Redesigning a minibinder for a DUF4878 protein

The target is a bacterial DUF4878 domain-containing protein: MRIDQRALIIIAITLMPFGCSSKKEIKESPAKPVAREFLQAVSQSDIDAAWNMVNPAQKKMLTIERFKAACKRLLKKVNLDQPTVQIKACTDKDGRAIAHAALVKGSKRFRIDIELWYQNENWVVHLGRDFF

The starting minibinder is: SEAERLLREGERLLRRLIREREAGASPERLERLFTRIYQIMQDIKDLLDEEGEDDEELRRRYRRLFERHDEQFTKFEERLQ

All structures here are predicted, and every verdict on binding is computed from them rather than measured.

Round 1 tries E67G in the binder's third helix, where the glutamate forms a salt bridge with target R129. Set against the starting design, the variant is predicted to bind about the same. Glycine makes no lasting contact with the target, so the bridge seems to contribute little. The starting design stays in place.

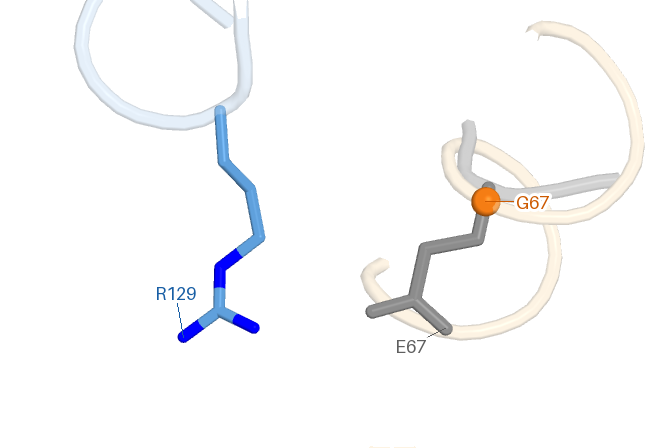
E67G beside target R129, with the old side chain in gray, the new residue in orange and the target in blue. Throughout, dashed lines are the polar contacts of just the one model drawn; the text goes by what most predictions agree on, which may be fewer bonds.

Round 2 makes F73M on the same helix, replacing a ring that rests against target A57, M61, W117 and H126. The prediction is that this weakens binding. Methionine keeps A57 and M61 and adds target Q58, but loses W117 and H126. A flexible chain is probably a poor stand-in for a broad ring beside those aromatic residues. F73 stays.

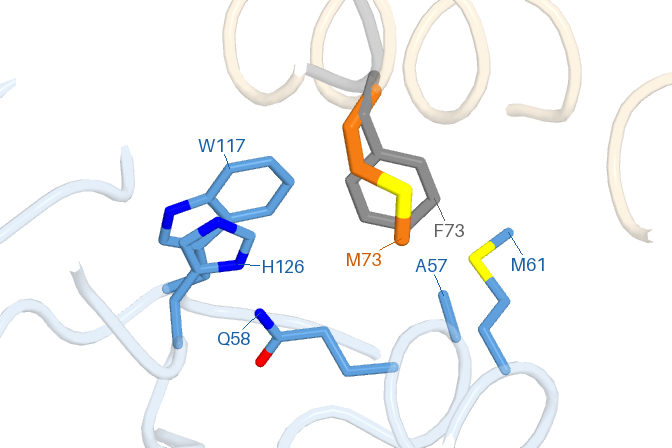
F73M among target A57, Q58, M61, W117 and H126.

Round 3 moves next door with T74I, at a threonine lying against target W117. Introducing it is expected to lower binding sharply. Isoleucine still touches W117, so the contacts do not explain the drop. The substitution is discarded.

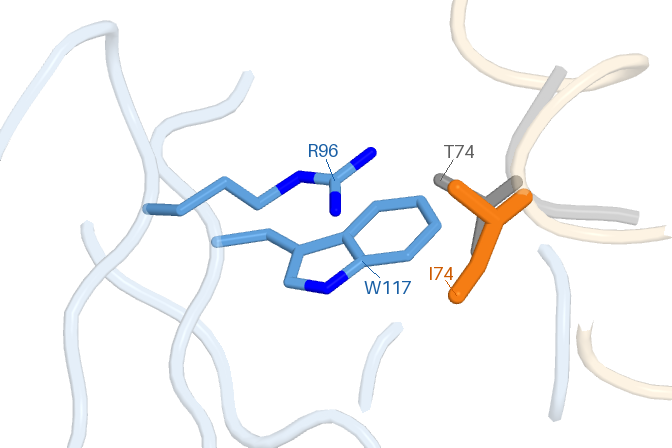
T74I with target R96 and W117.

Round 4 tests E31D+F66M. E31, on the binder's second helix, grazes target K60, while F66, on the third, sits against target G128, R129 and F132. The computed effect is much weaker binding, and the variant has no reliable placement on the target. Losing the ring is a plausible cause, but the two substitutions cannot be separated. Neither is kept.

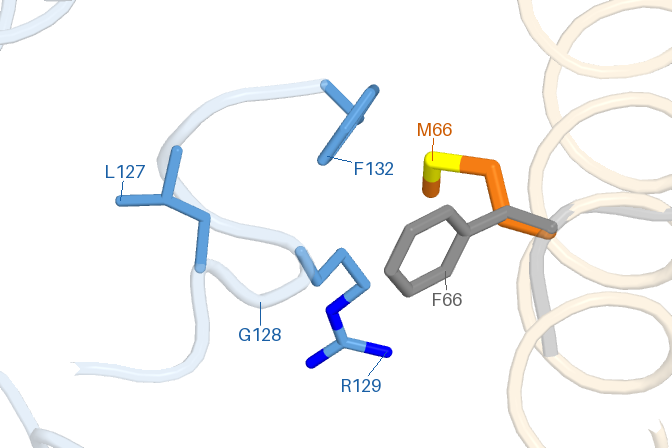
F66M laid onto the earlier design's pose, with target L127, G128, R129 and F132.

Round 5 tries K45G+F73D. K45, on the second helix, touches target F132, and F73 covers target A57, M61, W117 and H126. Where both substitutions are made, predicted affinity falls steeply, and no dependable bound arrangement emerges. A charge on that largely nonpolar patch could be costly, and glycine can loosen a helix, but this round isolates neither effect. The pair is dropped.

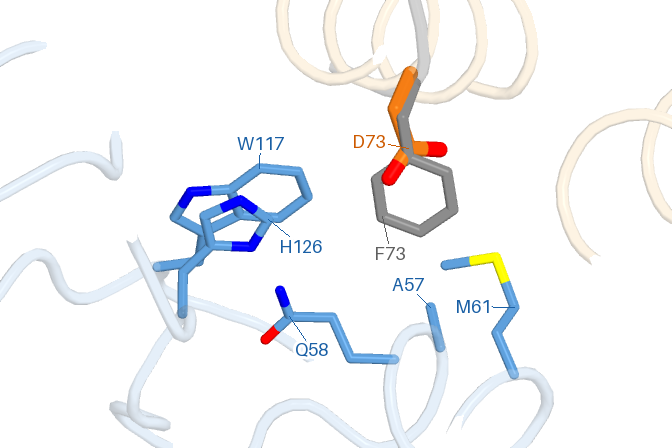
F73D laid onto the earlier design's pose, with target A57, Q58, M61, W117 and H126.

Round 6 makes F34V on the second helix, where the phenylalanine only brushes target M61. Compared with the best design so far, still the original, the variant is predicted to bind more weakly. Valine brushes M61 too, so the contacts offer no explanation, though its branched side chain may suit the helix less well. F34 remains.

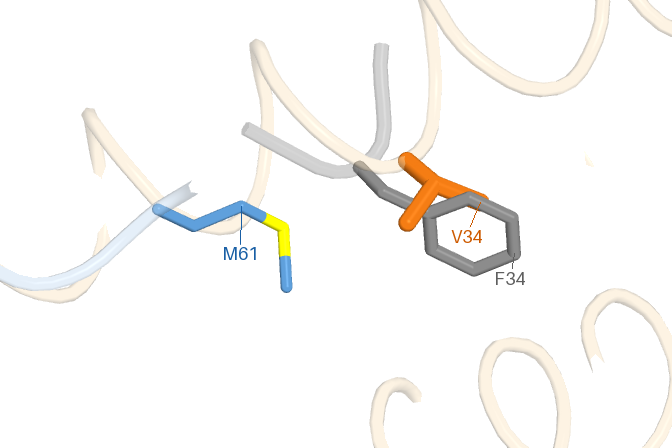
F34V near target M61.

Round 7 tests Q42L+K45G, both on the second helix. Q42 lies against target R66 and F132, and K45 also touches F132. The prediction is that the pair strengthens binding. Leucine keeps both of the glutamine's partners, while glycine has no stable contact. Elsewhere, binder Q39 gains hydrogen bonds to target R66 and the backbone of target M61, and binder Y62 leaves F132. Leucine plausibly suits the oily F132 ring better than a polar amide does, although neither substitution can take the credit alone. Both are carried forward.

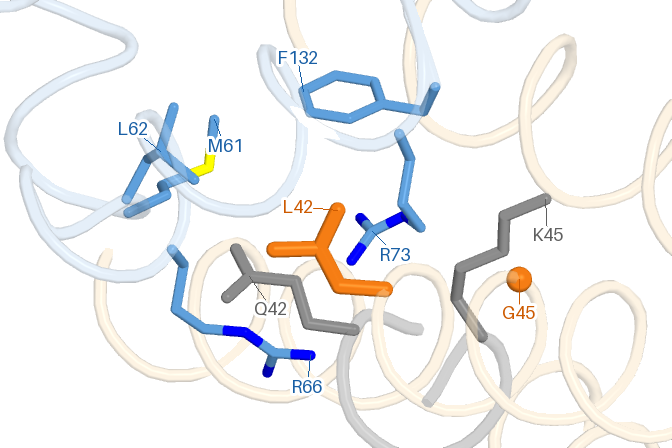
Q42L+K45G with target M61, L62, R66, R73 and F132.

Round 8 tries F73M on this new background, where the ring still meets target A57, M61, W117 and H126. Introducing it is predicted to lower binding greatly. Methionine now holds only M61, and although binder Y62 regains target F132, binder R63 stops leaning on target R129. Poorer coverage of the patch is the likely problem, and F73 stays.

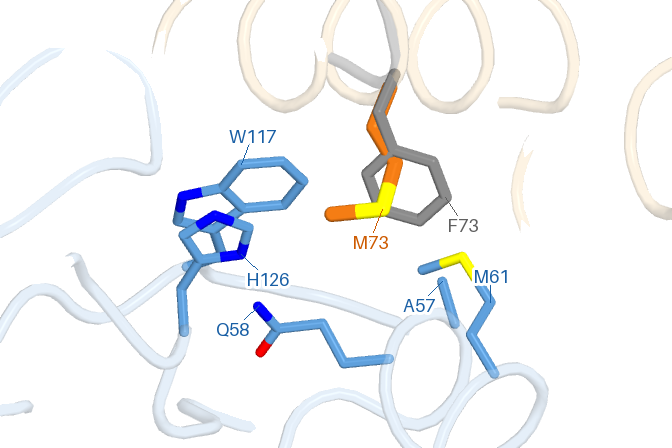
F73M with target A57, Q58, M61, W117 and H126.

Round 9 makes D46N on the second helix, where the aspartate forms salt bridges with target R66 and R73. The modelled effect is that binding gets weaker. Asparagine loses both bridges and merely skims R73. Since the two side chains are similar in size, the negative charge is probably what matters between these arginines. D46 is retained.

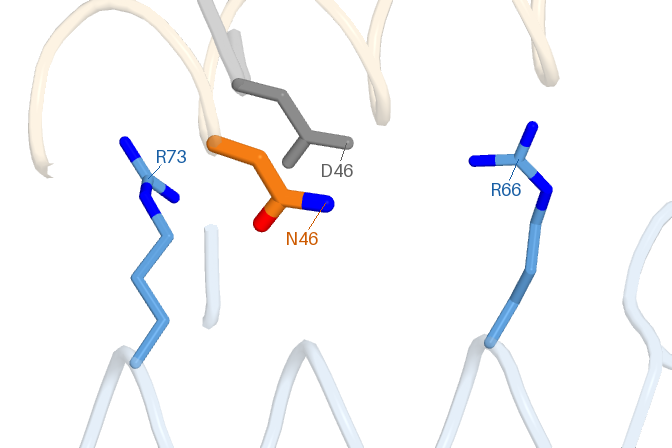
D46N with target R66 and R73.

Round 10 tries Q81M at the binder's C-terminal tail, which just reaches target Q119. With this substitution, predicted affinity is essentially preserved. Methionine makes the same faint contact, suggesting that the position is too peripheral to matter much. The best design so far is unchanged.

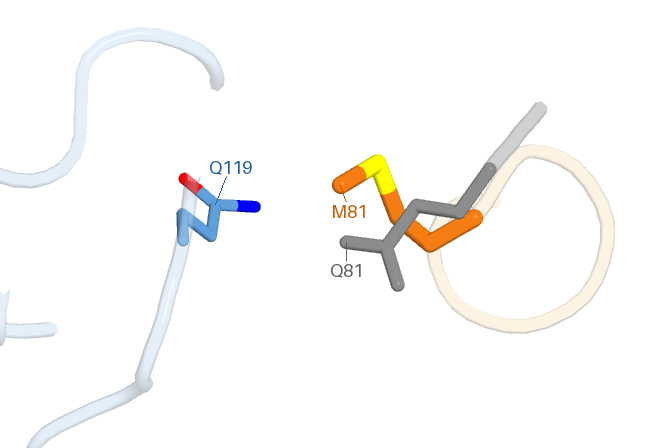
Q81M near target Q119.

Round 11 makes F73N, putting a small amide where the ring meets target A57, M61, W117 and H126. Against the best design so far, the variant is computed to bind more weakly. Asparagine reaches only M61, and binder E77 trades its contact with W117 for a salt bridge to target K60. A short polar side chain apparently cannot cover this surface either, so F73 stays.

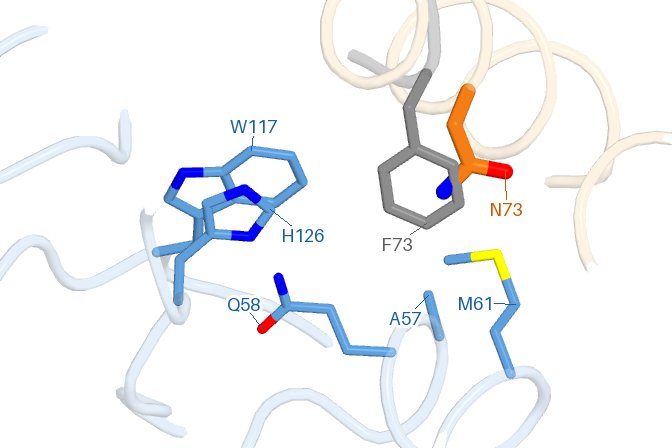
F73N among target A57, Q58, M61, W117 and H126.

Round 12 tests D70E on the third helix. The aspartate hydrogen-bonds to target H126 but also sits near the negative charge of target E115. The prediction is that D70E strengthens binding. Glutamate keeps the hydrogen bond and is no longer close to E115, so its extra carbon probably lets it escape the repulsion. Binder Y38 also gains a hydrogen bond to target Q58, and binder Y62 returns to target F132, while binder E67 and T74 let go of target R129 and W117, respectively. D70E is carried forward.

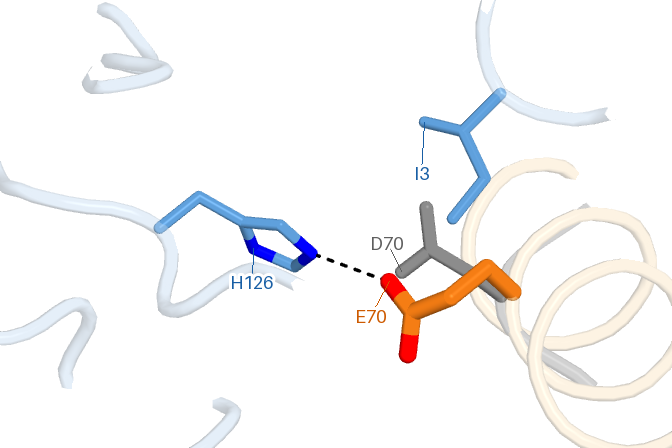
D70E with target I3 and H126.

Round 13 makes E31Q on the second helix, where the glutamate by now forms a salt bridge with target K60. Introducing it is expected to raise binding. Glutamine rests against K60 without the charge pairing. Binder E70 also settles against target H126, while binder Y38 loses its bond to target Q58. The reason for the gain is unclear, but an exposed salt bridge can be worth little because water competes for both charges. E31Q joins the best design so far.

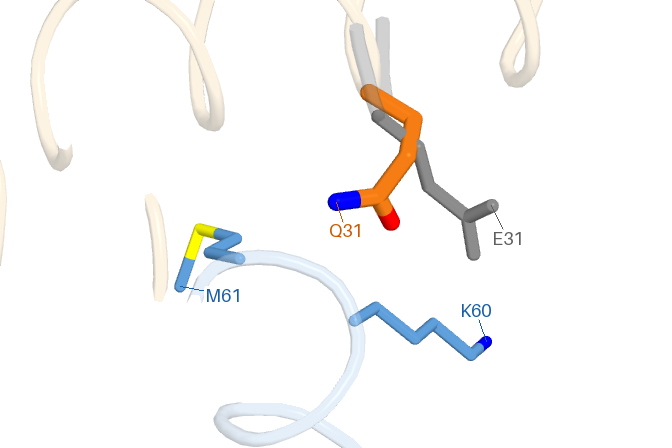
E31Q with target K60 and M61.

Round 14 tries F76W at a third-helix position with no persistent target contact. The predicted effect is that binding gets far weaker. Tryptophan does not engage the target either, yet binder M41, H69 and E70 lose their packing against target F132, M61 and H126, respectively. The larger ring may disturb how the binder's helices fit together. It is not kept.

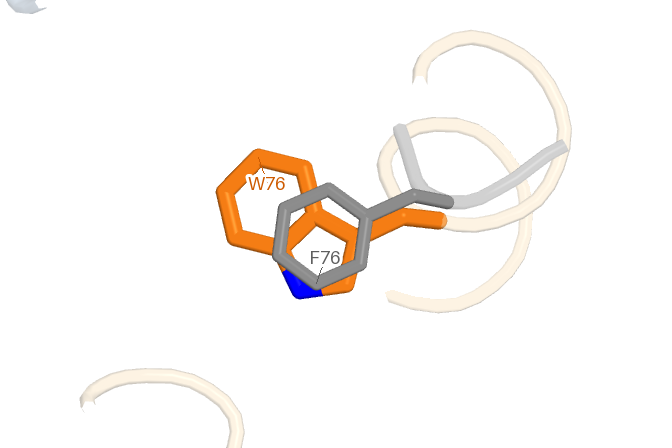
F76W, with no target residue close enough to draw.

Round 15 tests F34L+R63N. F34 grazes target M61, and R63, on the third helix, leans on target R129 despite their shared positive charge. Where both are changed, modelled affinity holds about level. Leucine still grazes M61, and asparagine hydrogen-bonds to R129. Trading repulsion for a hydrogen bond looks attractive, but the benefit may be small or offset by F34L. Neither is adopted.

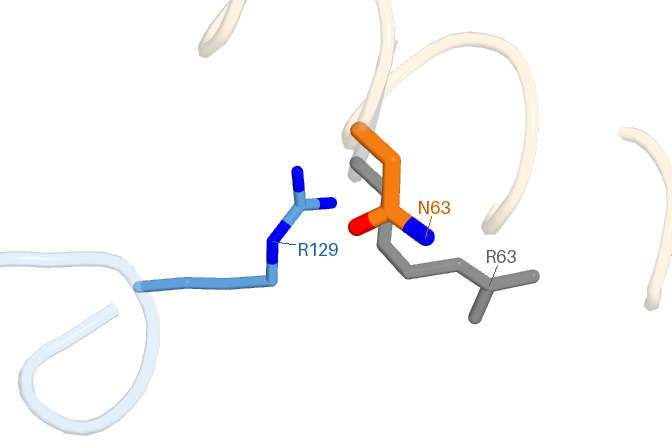
R63N beside target R129.

Round 16 makes E77Y on the third helix, where the glutamate lies against target A57 and W117. Next to the best design so far, the variant is predicted to bind far more weakly. Tyrosine keeps both partners and adds packing and a hydrogen bond with target Q119. However, binder M41 and Y62 lose target F132, and binder L42 loses target L62. The bulky ring may shift the binder, gaining locally at the expense of more valuable contacts. E77 stays.

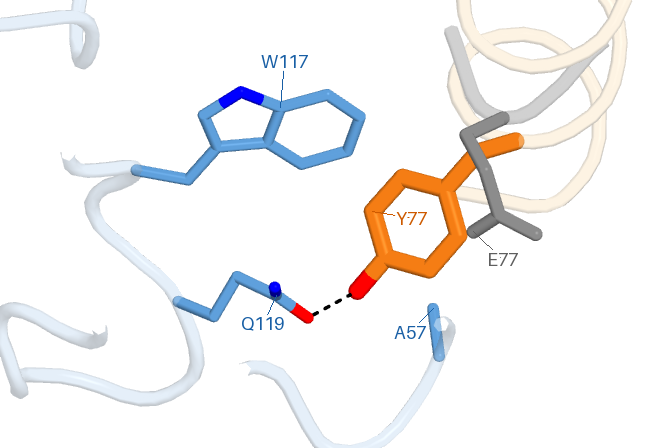
E77Y with target A57, W117 and Q119.

Round 17 tries M41L on the second helix, where the methionine now touches target F132. The expectation from the model is that it weakens binding. Leucine makes no sustained target contact, and binder L42, D49 and Y62 lose packing against target L62, R73 and F132, respectively. Methionine's longer, unbranched chain probably reaches where leucine cannot, and it is retained.

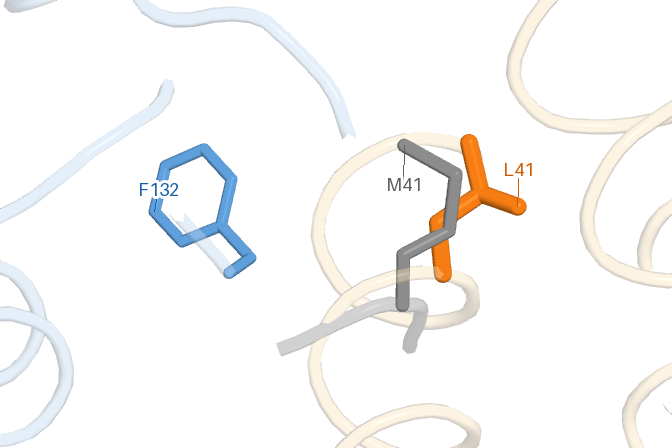
M41L near target F132.

Round 18 makes F66Y, adding a hydroxyl to the ring that sits against target G128, R129 and F132. Introducing it is predicted to leave binding roughly intact. Tyrosine keeps those contacts and adds a hydrogen bond to the R129 backbone. The ring seems to do the work, with the new bond perhaps only replacing one to water. F66 remains.

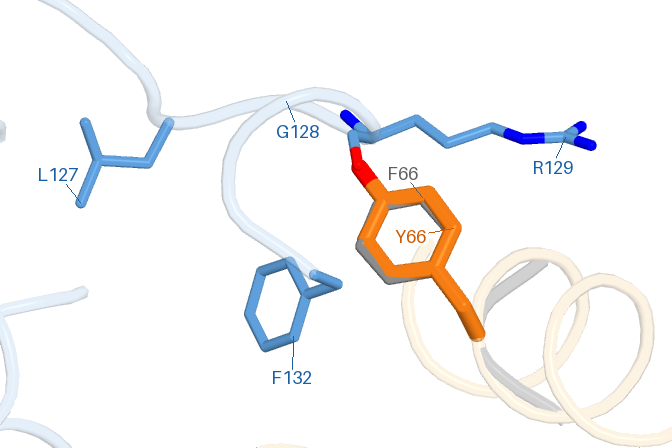
F66Y with target L127, G128, R129 and F132.

Round 19 tries F73M in the best design so far, where the ring touches target A57, M61 and H126. The computed effect is much weaker binding. Methionine keeps only M61, and binder E78 loses its salt bridge to target R96. Once again the ring's breadth appears to matter, and the substitution is dropped.

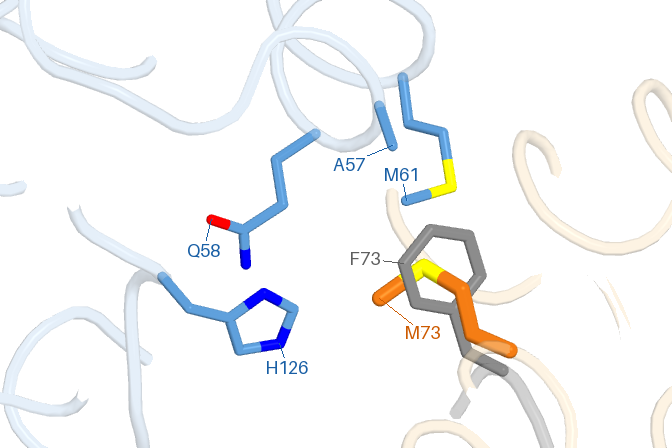
F73M with target A57, Q58, M61 and H126.

The best design overall comes from round 13 and carries E31Q+Q42L+K45G+D70E. It is predicted to bind far better than the start, with a confidently modelled interface.

Its sequence is: SEAERLLREGERLLRRLIREREAGASPERLQRLFTRIYQIMLDIGDLLDEEGEDDEELRRRYRRLFERHEEQFTKFEERLQ

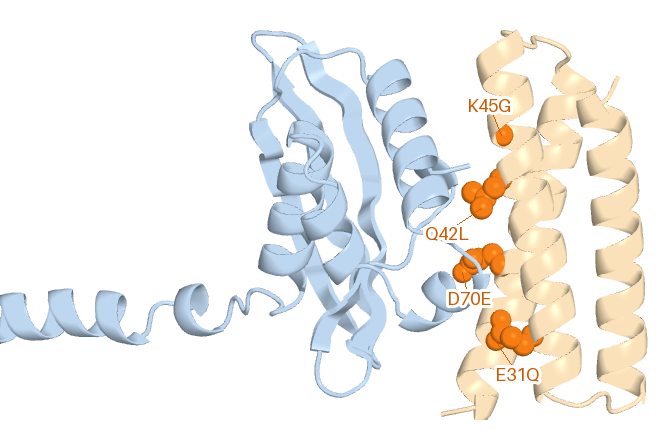
The final complex, with the target in pale blue, the binder in pale orange and the side chains that differ from the start as orange spheres.

For this target, the predictions favor a binder whose second and third helices cover the nonpolar surfaces around target M61 and F132. On the binder, that means phenylalanine at 73, where every replacement tried fares worse, an aromatic ring at 66, either phenylalanine or tyrosine, and methionine at 41. Leucine at 42 is favored too, though it is tested only alongside glycine at 45. Binder Y38 touches both surfaces but is never varied.

Around that core, the predictions favor a negative charge at binder position 46 to meet target R66 and R73, glutamate over aspartate at 70 to reach target H126 while avoiding target E115, and neutral glutamine at 31 beside target K60. Binder positions 67 and 81 tolerate the changes tried. The substitutions to avoid include the beta-branched F34V and T74I and the bulkier F76W and E77Y. Those last two suggest judging a side chain by its effect on the whole predicted interface, since contacts can be lost well away from the change.